# A nanobody against a Streptosporangiales maleylpyruvate isomerase domain protein

The surface this binder covers is made of several helices and their neighbouring loops, with acidic side chains set among aromatic and aliphatic ones. It belongs to a mycothiol-dependent maleylpyruvate isomerase metal-binding domain-containing protein from Streptosporangiales. The binder is a nanobody (VHH) of 117 residues.

Target sequence: MTIDIREAYRRTLDDFGALVHRIRPEQWENKTPCVDWDVRALVNHVVGENRWAPELLAGRNVADLGDALDGDLLGDDPLKAFDTSAVAAAQAAGDERSLTCVVHLSFGDVRGEEYITELFADALIHTWDLARAIGADERLDPELVEACAAWFARAEEGYRQAGVIGEQQPVASGTDSQTRLLASWGRRS

Starting nanobody: QVQLVESGGGLVQAGGSLRLSCAASGISTSNYRIAWYRQDPGKQRALVARISPGGSTYYDDSVKGRFTISRDNAKNTVHLQMNSLKPEDTAVYYCNARGHGTFGHYWGQGTQVTVSS

Structure prediction before any mutation:
Amino acid sequence: MTIDIREAYRRTLDDFGALVHRIRPEQWENKTPCVDWDVRALVNHVVGENRWAPELLAGRNVADLGDALDGDLLGDDPLKAFDTSAVAAAQAAGDERSLTCVVHLSFGDVRGEEYITELFADALIHTWDLARAIGADERLDPELVEACAAWFARAEEGYRQAGVIGEQQPVASGTDSQTRLLASWGRRS
Amino acid sequence: QVQLVESGGGLVQAGGSLRLSCAASGISTSNYRIAWYRQDPGKQRALVARISPGGSTYYDDSVKGRFTISRDNAKNTVHLQMNSLKPEDTAVYYCNARGHGTFGHYWGQGTQVTVSS
């Protein structure tokens, strides 16, 4: 099943956002599957990626922005910070020219389509991380899981050789698609 | 293959100095946020110092004024100069590199710093 990567990214941000809006005040300090991040830090990371997306899709270099988007991006209203950044990111990715533009990433230049696909995959895996951390339903949208798995099956070797992703977790034969995908990204579900 | 290799740790008396180095291969440190973390037994890693691609630095309050992070682009290496060391600075120190706009953060294997009274 083939889905427009820009739609997959937007839907994934919507799914993550729905979880963000369910975070109870006491849960912001909950640990997540990401060893370095509690819930607040995880959400701040996704907001950071959302804020970077319009800049990088516009052709800016990482060095050009320096540390402008480092630190706390959530401020006093984390929900608004997420919602605003997600709209901007989805709009930037939705521009037709964004698929073919040159994006200057830390490890080299890629086409915008590849960058948007990486953003989609990152947000999808982090949707599961957030769901786990707040005790929400951990089932990801199966169409998005399939899209990510299909892309990753083609890309996995290159990313592992470049050291971009961690070691795959072992899984039993016949394991469902979501568990296999999460294991490929170093998650034990 | 990306590798971060820490060096320069060891045993030093209180008041002394050490210079930690993080040598990178497979990435250019000028394009990454490079940080030093420390880990005390039974605790999570804590940020000590960070240098951004643009050269901005951050220091934890406990080390501000004593530690200096710097990048040597010619050698693709980031350093942590640790002056006026105290016994509470004793920990394993890890180099971390994090890119913008994609996956990928990398950790070194760590280097032990031990400060004796």
């Amino acid at each position: 099943m083939t889905i427009d990567i820009r739609e997959a990214y937007r839907r994934t941000l919507d799914d993550f956002g729905a979880l963000v809006h369910r975070i109870r005040p006491e849960q912001w300090e909950n640990k997540t599957p990401c060893v370095d991040w509690d819930v607040r830090a995880l959400v701040n990371h996704v907001v950071g990626e959302n804020r970077w997306a319009p800049e990088l899709l516009a052709g800016r270099n990482v060095a050009d922005l320096g540390d402008a988007l480092d630190g706390d991006l959530l401020g006093d209203d984390p929900l608004k910070a997420f919602d605003t950044s997600a709209v901007a990111a989805a709009q930037a990715a939705g521009d037709e020219r964004s698929l073919t533009c040159v994006v200057h990433l830390s490890f080299g230049d890629v086409r915008g389509e590849e960058y948007i696909t990486e953003l989609f995959a990152d947000a999808l895996i982090h949707t599961w991380d957030l769901a786990r951390a707040i005790g929400a339903d951990e089932r990801l949208d199966p169409e998005l899981v399939e899209a990510c798995a299909a892309w990753f099956a083609r890309a996995e070797e290159g990313y592992r050789q470049a050291g971009v992703i961690g070691e795959q977790q072992p899984v039993a034969s016949g394991t469902d698609s979501q568990t296999r995908l999460l294991a490929s990204w170093g998650r034990r579900s | 293959q990306v590798q971060l290799v820490e060096s320069g740790g060891g045993l030093v008396q209180a008041g002394g100095s050490l210079r930690l180095s993080c040598a990178a291969s497979g990435i250019s440190t000028s394009n990454y946020r490079i940080a030093w973390y420390r880990q005390d037994p039974g605790k999570q890693r804590a940020l000590v110092a960070r240098i951004s691609p643009g050269g901005s630095t951050y220091y934890d309050d406990s080390v501000k004024g004593r530690f200096t992070i710097s990048r040597d682009n010619a050698k693709n290496t980031v350093h942590l100069q640790m002056n006026s060391l105290k016994p509470e600075d004793t920990a394993v120190y890890y180099c971390n590199a994090r890119g913008h706009g994609t996956f990928g953060h990398y950790w070194g294997q760590g280097t032990q710093v031990t400060v004796s009274s």

Residues are numbered sequentially along each chain, not by an antibody scheme. Every structure and binding change here is computed, not measured in the lab. Each round makes substitutions in the parent sequence, the best binder up to that point, and is compared with it.

## CDR3 near the target's F107

Round 1 makes T102R in CDR3, where the threonine rests against the target's F107. Introducing T102R into the binder increases its predicted affinity, and the variant becomes the parent sequence. The arginine keeps the F107 contact, lies against the target's E118 and Y159, and forms salt bridges with E114 and E118, while its backbone hydrogen-bonds to E118. A long, positive side chain probably suits this spot because its stem can cover aromatic rings while its tip reaches the acids.

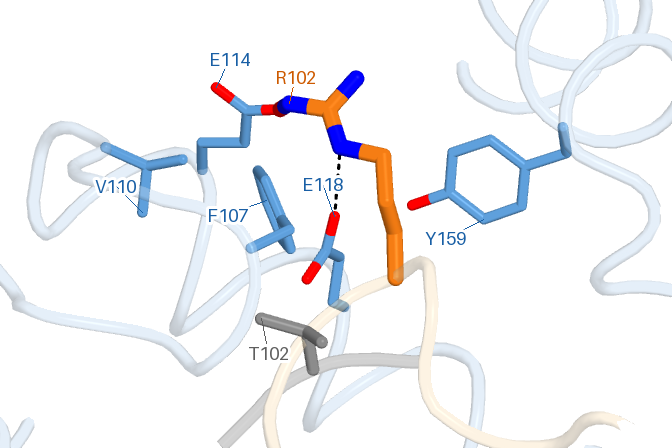
T102R with the old side chain in gray, the new one in orange, and target residues including F107, E114, E118 and Y159 in blue. Here and below, any dashes link polar atoms that lie close in one sampled model; the text follows the consensus of the predictions, so the two can differ.

Round 2 tries R102N, replacing the arginine that pairs with the target's E114 and E118. The mutant is classed as affinity-reducing in the prediction, so R102 stays. The variant cannot be placed on the target with confidence. Asparagine presumably lacks both the reach and the charge for the two glutamates.

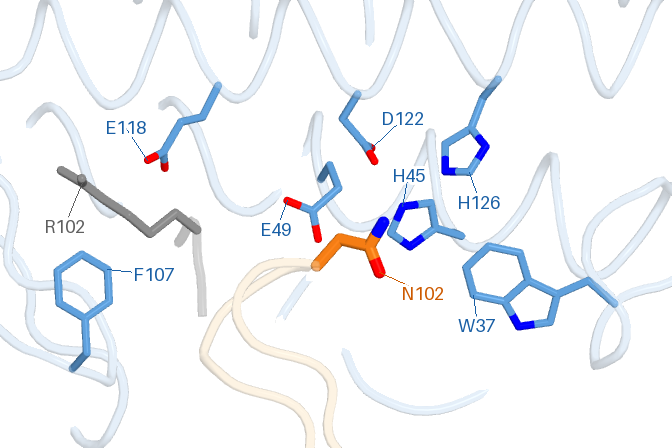
R102N, overlaid on the parent's pose, near the target's E49, F107, E118 and D122.

## The loops around the target's S106 and D67

Round 3 combines Y32I+S52K. In CDR1, Y32 leans on the target's S106, and in CDR2, S52 touches its D67. With both in place, predicted binding falls, and the pair is dropped. No reliable pose emerges, so a lost ring at 32 cannot be told apart from added bulk at 52 as the cause.

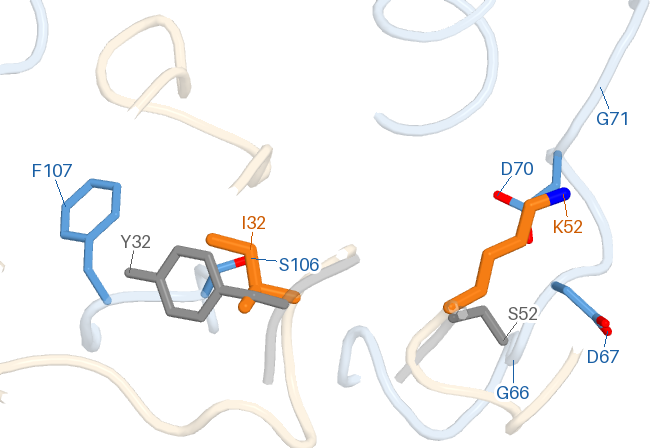
Y32I+S52K beside the target's D67, D70, S106 and F107.

Round 4 makes G101L at a CDR3 glycine that only grazes the target's L105, F107 and E118. When introduced into this binder, G101L impairs modelled binding, and the glycine is retained. The variant's placement is uncertain. The loop may need glycine's small size or backbone freedom to settle here.

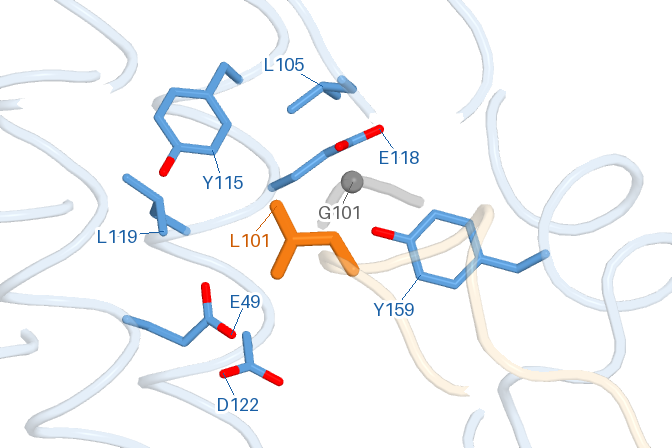
G101L among the target's E49, L105, E118 and Y159.

Round 5 applies Y32N+S52W+R98E. The binder's Y32 and S52 touch the target's S106 and D67, and R98 in CDR3 hydrogen-bonds to its H45. The set yields a much looser predicted binder and is discarded. There is no trustworthy pose to inspect. Reversing a charge near an acidic surface could hurt, but so could either of the other substitutions.

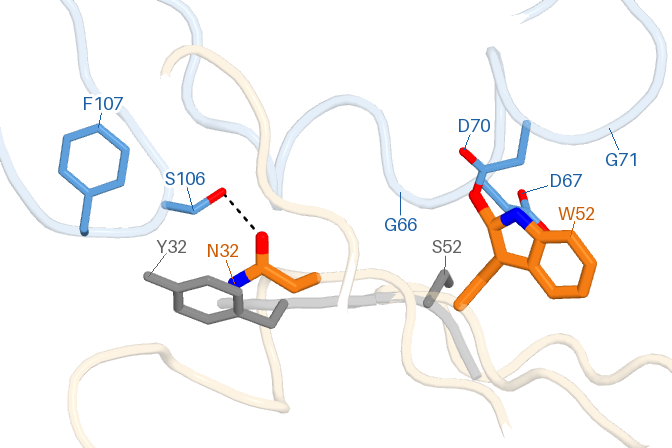
The Y32N and S52W substitutions near the target's D67, D70 and S106.

Round 6 tests N31L in CDR1. The asparagine lies against the target's S106 and hydrogen-bonds to it through both backbone and side chain. Introducing N31L decreases predicted affinity, so the parent sequence stands. The binding geometry is unresolved, but leucine cannot make the side-chain bond to the target's backbone, which may matter in this parent.

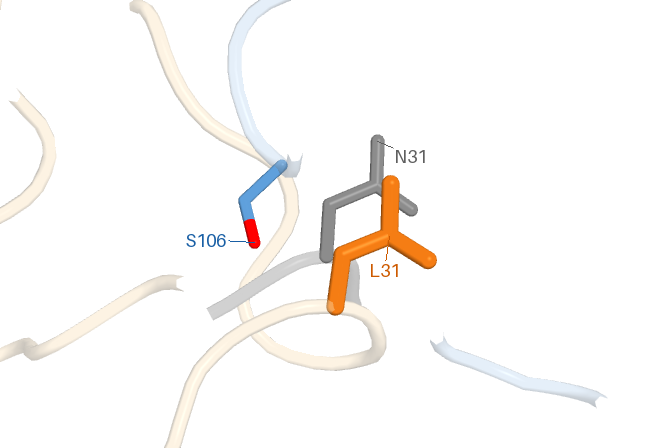
N31L next to the target's S106.

Round 7 pairs Y32Q+R102V, changing the tyrosine on the target's S106 and the arginine between its E114 and E118. The prediction classes this mutant as strongly affinity-reducing, and it is set aside. It has no dependable pose. Losing the salt bridges would fit round 2, although Y32Q may share the responsibility.

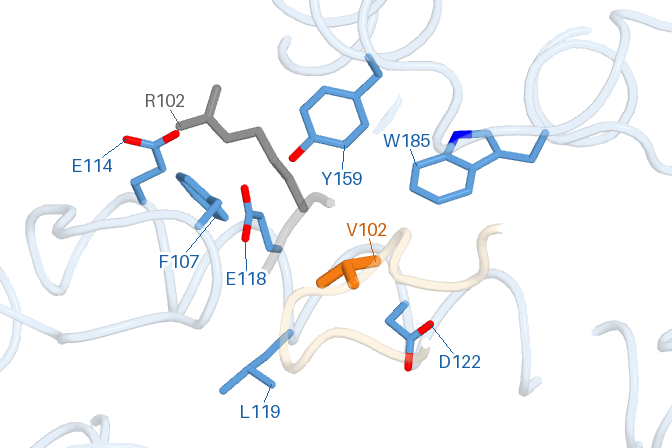
R102V, overlaid on the parent's pose, near the target's F107, E114, E118 and Y159.

## The patch from the target's W52 to D70

Round 8 makes P53I+S56T+H100Q. In CDR2, P53 rests on the target's V62, and S56 touches and hydrogen-bonds to its D67. In CDR3, H100 lies against the target's W52 and V62 and hydrogen-bonds to W52 and, through its backbone, to S106. With the three in place, predicted binding rises sharply, and this becomes the parent sequence.

Q100 preserves the histidine's contacts and adds a hydrogen bond to the target's E49. I53 sits on the target's G66, and T56 keeps the bond to D67. Elsewhere, the binder's S52 and G54 gain hydrogen bonds to D67, and its Y32 gains one to the backbone of the target's F107. Glutamine's flexible amide may serve two partners more easily than a rigid ring, and removing proline may let CDR2 settle closer. No substitution is tested alone, so the gain belongs to the set.

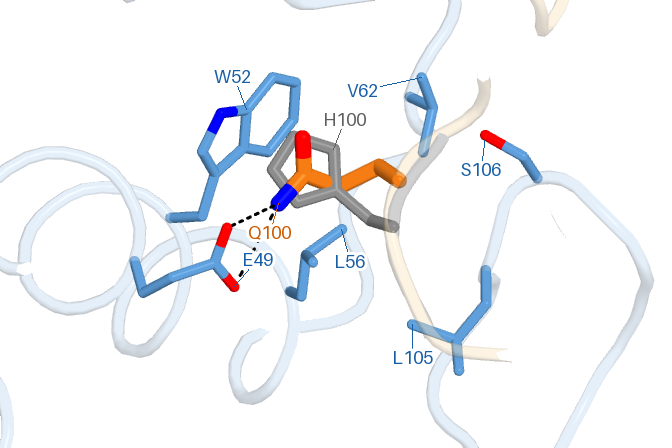
H100Q among the target's E49, W52, L56, V62 and S106.

Round 9 tries R33M+G104M. R33 in CDR1 forms a salt bridge with the target's D70, while G104 in CDR3 just brushes its V164. Together they severely impair modelled binding, and neither is kept. The variant finds no convincing placement. The missing charge pair and crowding at the former glycine are both plausible causes.

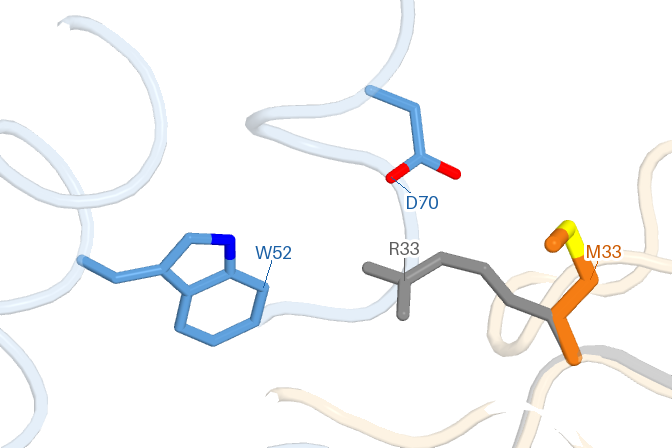
R33M, overlaid on the parent's pose, near the target's W52 and D70.

Round 10 combines N31L+S52G. In this parent, N31 touches the target's S106 and hydrogen-bonds to it only through the binder's backbone, while S52 hydrogen-bonds to the target's D67. The pair yields a tighter predicted binder, which is carried forward as the parent sequence.

L31 retains both S106 contacts. G52 hardly reaches the target, but the backbones of binder residues 53, 55 and 56 now join that of G54 in bonding to the target's D67. The binder's Y32 loses its bond to the target's F107, and its F103 loses some packing. Removing the serine side chain may let the turn wrap around the carboxylate. N31L fares differently than in round 6, perhaps because the asparagine no longer has a side-chain bond to lose, or because S52G offsets its cost.

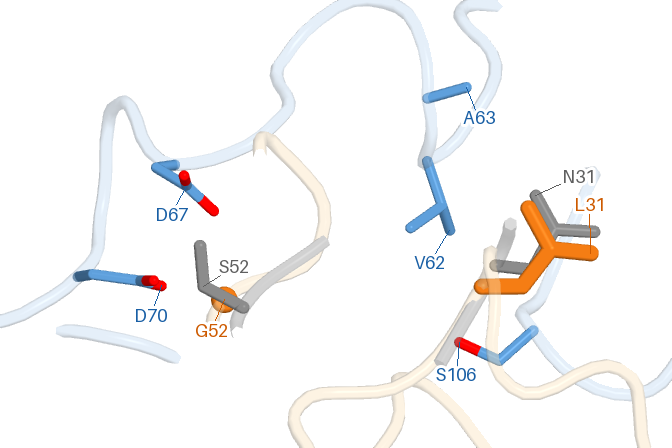
N31L+S52G with the target's V62, D67, D70 and S106.

Round 11 applies L31M+R33Y+F103N. L31 touches the target's S106, and R33 pairs with its D70. F103 in CDR3 nestles among the target's E118, D122, W151, Y159, V164 and W185. Introducing the set greatly decreases predicted affinity, and the parent sequence is unchanged. No pose is reliable. A small polar residue would probably fill the aromatic pocket poorly, but the D70 charge partner is removed at the same time.

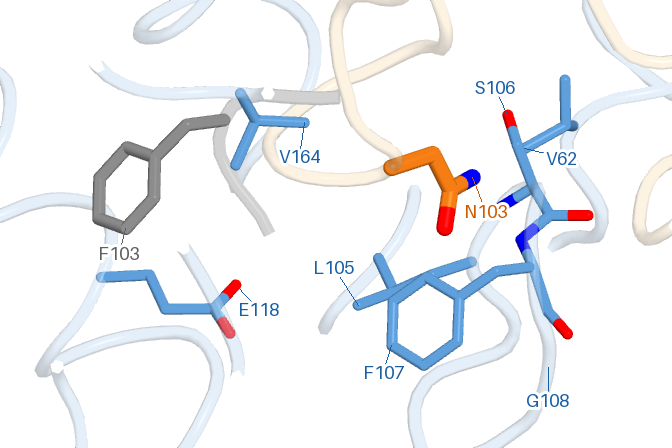
F103N, overlaid on the parent's pose, near the target's L105, F107, E118 and V164.

## The CDR2 turn and the CDR3 tip

Round 12 makes G55I, at a CDR2 glycine whose backbone hydrogen-bonds to the target's D67. The mutant is predicted to be affinity-reducing and is not kept. The backbone bond survives, and the isoleucine side chain adds no contact. The contacts do not explain the decline, though a branched residue may strain the turn.

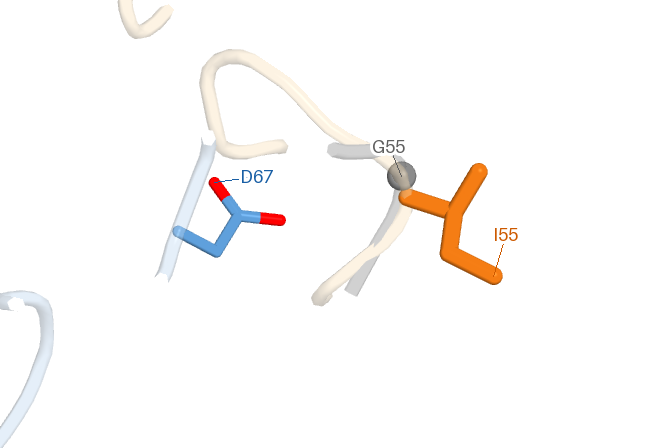
G55I beside the target's D67.

Round 13 tries G54S+G55R, replacing two glycines that both offer backbone bonds to the target's D67. With the pair in place, predicted binding falls, so both glycines remain. The bonds persist and S54 touches D67, but R55 forms no salt bridge, and the binder's Q100 loses its bond to the target's E49. Side chains in this turn may shift how the whole binder sits.

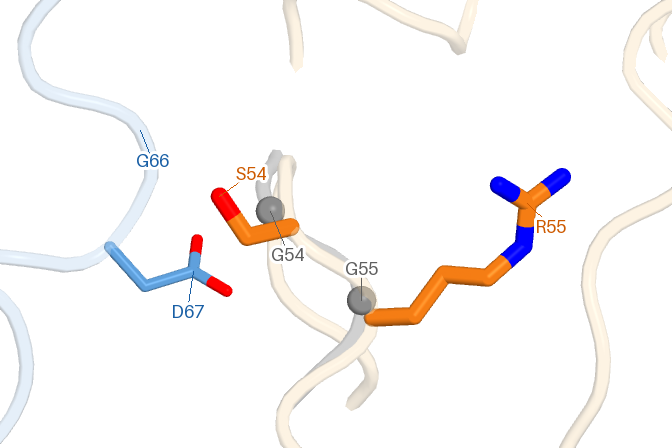
G54S+G55R near the target's G66 and D67.

Round 14 tests G101R at the CDR3 glycine that skims the target's L105, F107 and E118. When introduced, G101R strongly impairs modelled binding and is rejected. R101 packs against all three and forms a salt bridge with E118. However, the binder's R102 loses its contact with the target's F107 and its backbone bond to E118. Taken with G101L, this suggests that bulk at 101 disturbs the loop, even when its charge suits the target.

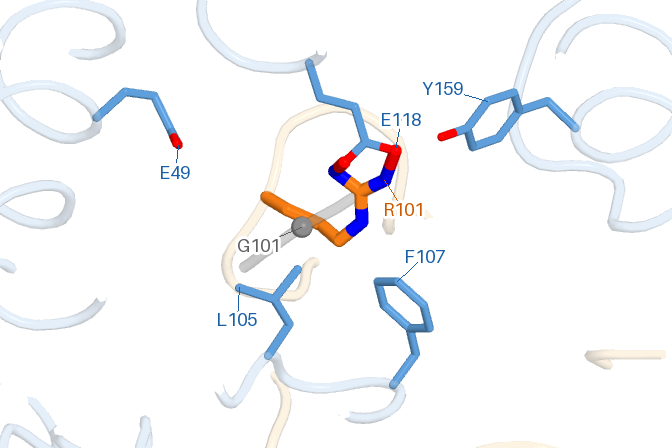
G101R among the target's E49, L105, F107, E118 and Y159.

Round 15 makes G54N, where the glycine backbone bonds to the target's D67. Applied to this binder, it yields a far looser predicted complex, and G54 is retained. N54 makes only glancing contact with the target's G66 and D67. The backbone bonds from binder positions 54 and 55 disappear, as do those from Q100 to the target's E49 and W52. A disturbed turn apparently unsettles CDR3 too.

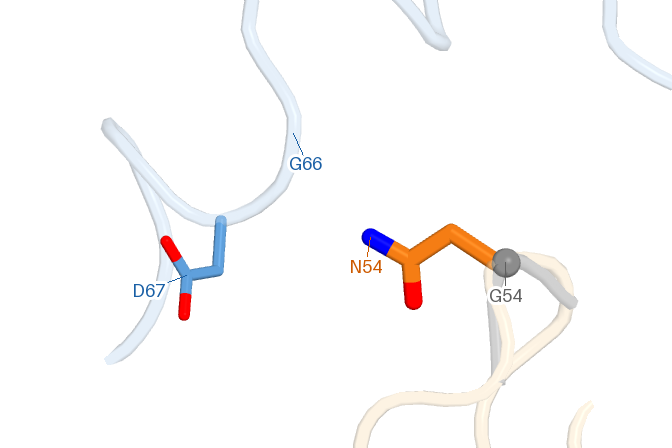
G54N, with the parent overlaid on the variant's pose, near the target's G66 and D67.

Round 16 combines G52N+F103R+G104Y. G52 lies just within reach of the target's D67 and D70, F103 fills the pocket lined by its W151, Y159 and W185, and G104 grazes its V164. Introducing these greatly decreases predicted affinity, and none is kept. N52 touches the target's D70, and Y104 its F107 and V164, which the binder's Y106 no longer covers. R103 meets the target's E49 and forms a salt bridge with D122, but leaves the aromatic wall. That trade may be costly, though it is not isolated here.

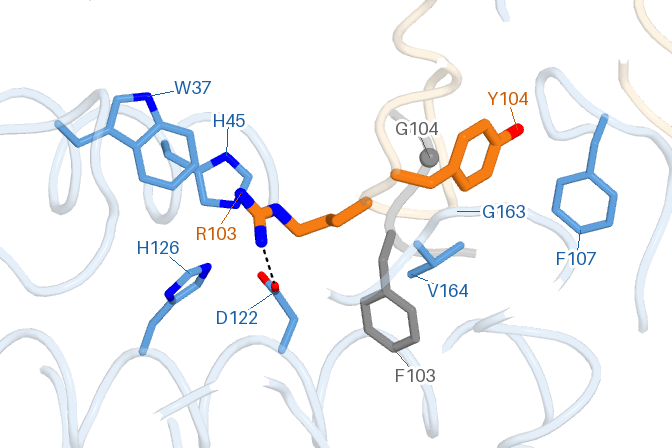
The F103R and G104Y substitutions near the target's F107, D122 and V164.

Round 17 pairs G52L+I53L. G52 makes little contact with the target's D67 and D70, while I53 rests on its G66 and bonds to D67 through the backbone. The prediction classes the mutant as strongly affinity-reducing, so the parent sequence holds. L52 presses against both aspartates, and L53 additionally reaches the target's V62. The binder's G55 loses its bond to D67, and its F103 loses contact with the target's W151. A hydrophobic side chain against two carboxylates is a likely liability, although I53L may contribute.

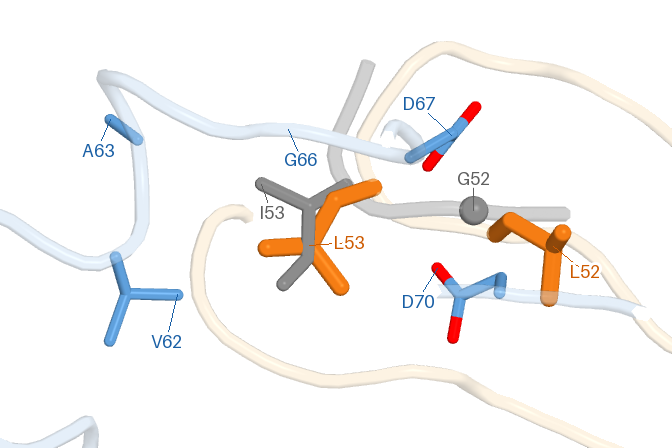
G52L+I53L near the target's V62, G66, D67 and D70.

Round 18 makes Y32D, replacing the CDR1 ring that lies on the target's S106. With Y32D in place, predicted binding falls steeply, and the tyrosine stays. D32 only skirts the target's W52, V62 and D67. CDR1 rearranges: binder residues S28 and T29 gain hydrogen bonds to the target's backbone, but L31 leaves the target's S106 and R33 loses its salt bridge to D70. The ring probably helps position the loop, and a negative charge near D67 may add repulsion.

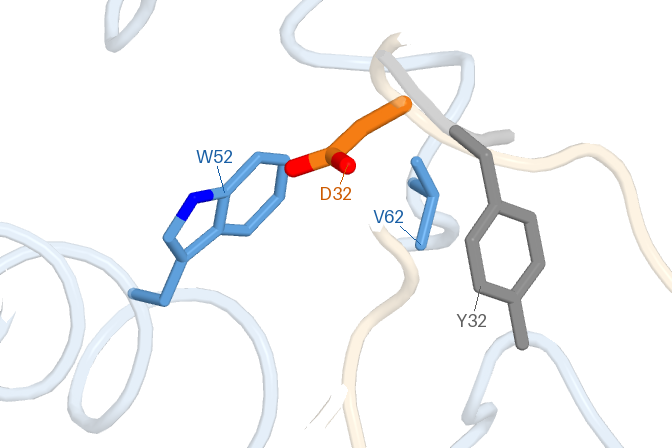
Y32D, with the parent overlaid on the variant's pose, near the target's W52 and V62.

## The interface as a whole

The best design comes from round 10 and carries N31L+S52G+P53I+S56T+H100Q+T102R. Its interface is modelled with confidence, and its predicted binding is far better than that of the starting nanobody.

Final nanobody: QVQLVESGGGLVQAGGSLRLSCAASGISTSLYRIAWYRQDPGKQRALVARIGIGGTTYYDDSVKGRFTISRDNAKNTVHLQMNSLKPEDTAVYYCNARGQGRFGHYWGQGTQVTVSS

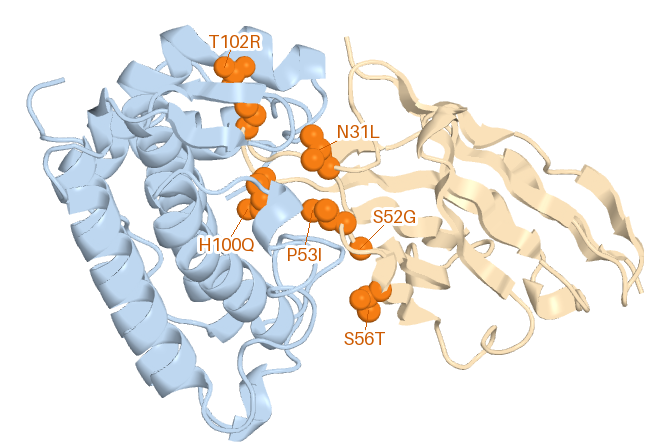
The final complex, with the target in pale blue, the binder in pale orange and side chains that differ from the start as orange spheres.

In CDR3, the predictions favor a long, positive side chain at 102 for the target's E114 and E118, and glycine beside it at 101. The best design also has an aromatic ring at 103 in the target's W151, Y159 and W185 pocket, and glutamine at 100 linking its E49 and W52. Those two choices rest on combined substitutions only.

In CDR2, the predictions favor a compact turn whose backbone surrounds the target's D67, with glycine at 54 and 55. Glycine at 52, isoleucine at 53 and threonine at 56 fit that arrangement, though none is tested alone. In CDR1, they favor keeping tyrosine at 32 against the target's S106 and, less certainly, arginine at 33 opposite its D70. The preference at 31 appears to depend on the rest of the sequence.

The predictions disfavor short, neutral residues at 102, aspartate at 32, and added bulk at 54, 55 or 101. Although this surface is acidic, extra positive charge is not enough: a new salt bridge can accompany weaker predicted binding when neighbouring contacts are displaced.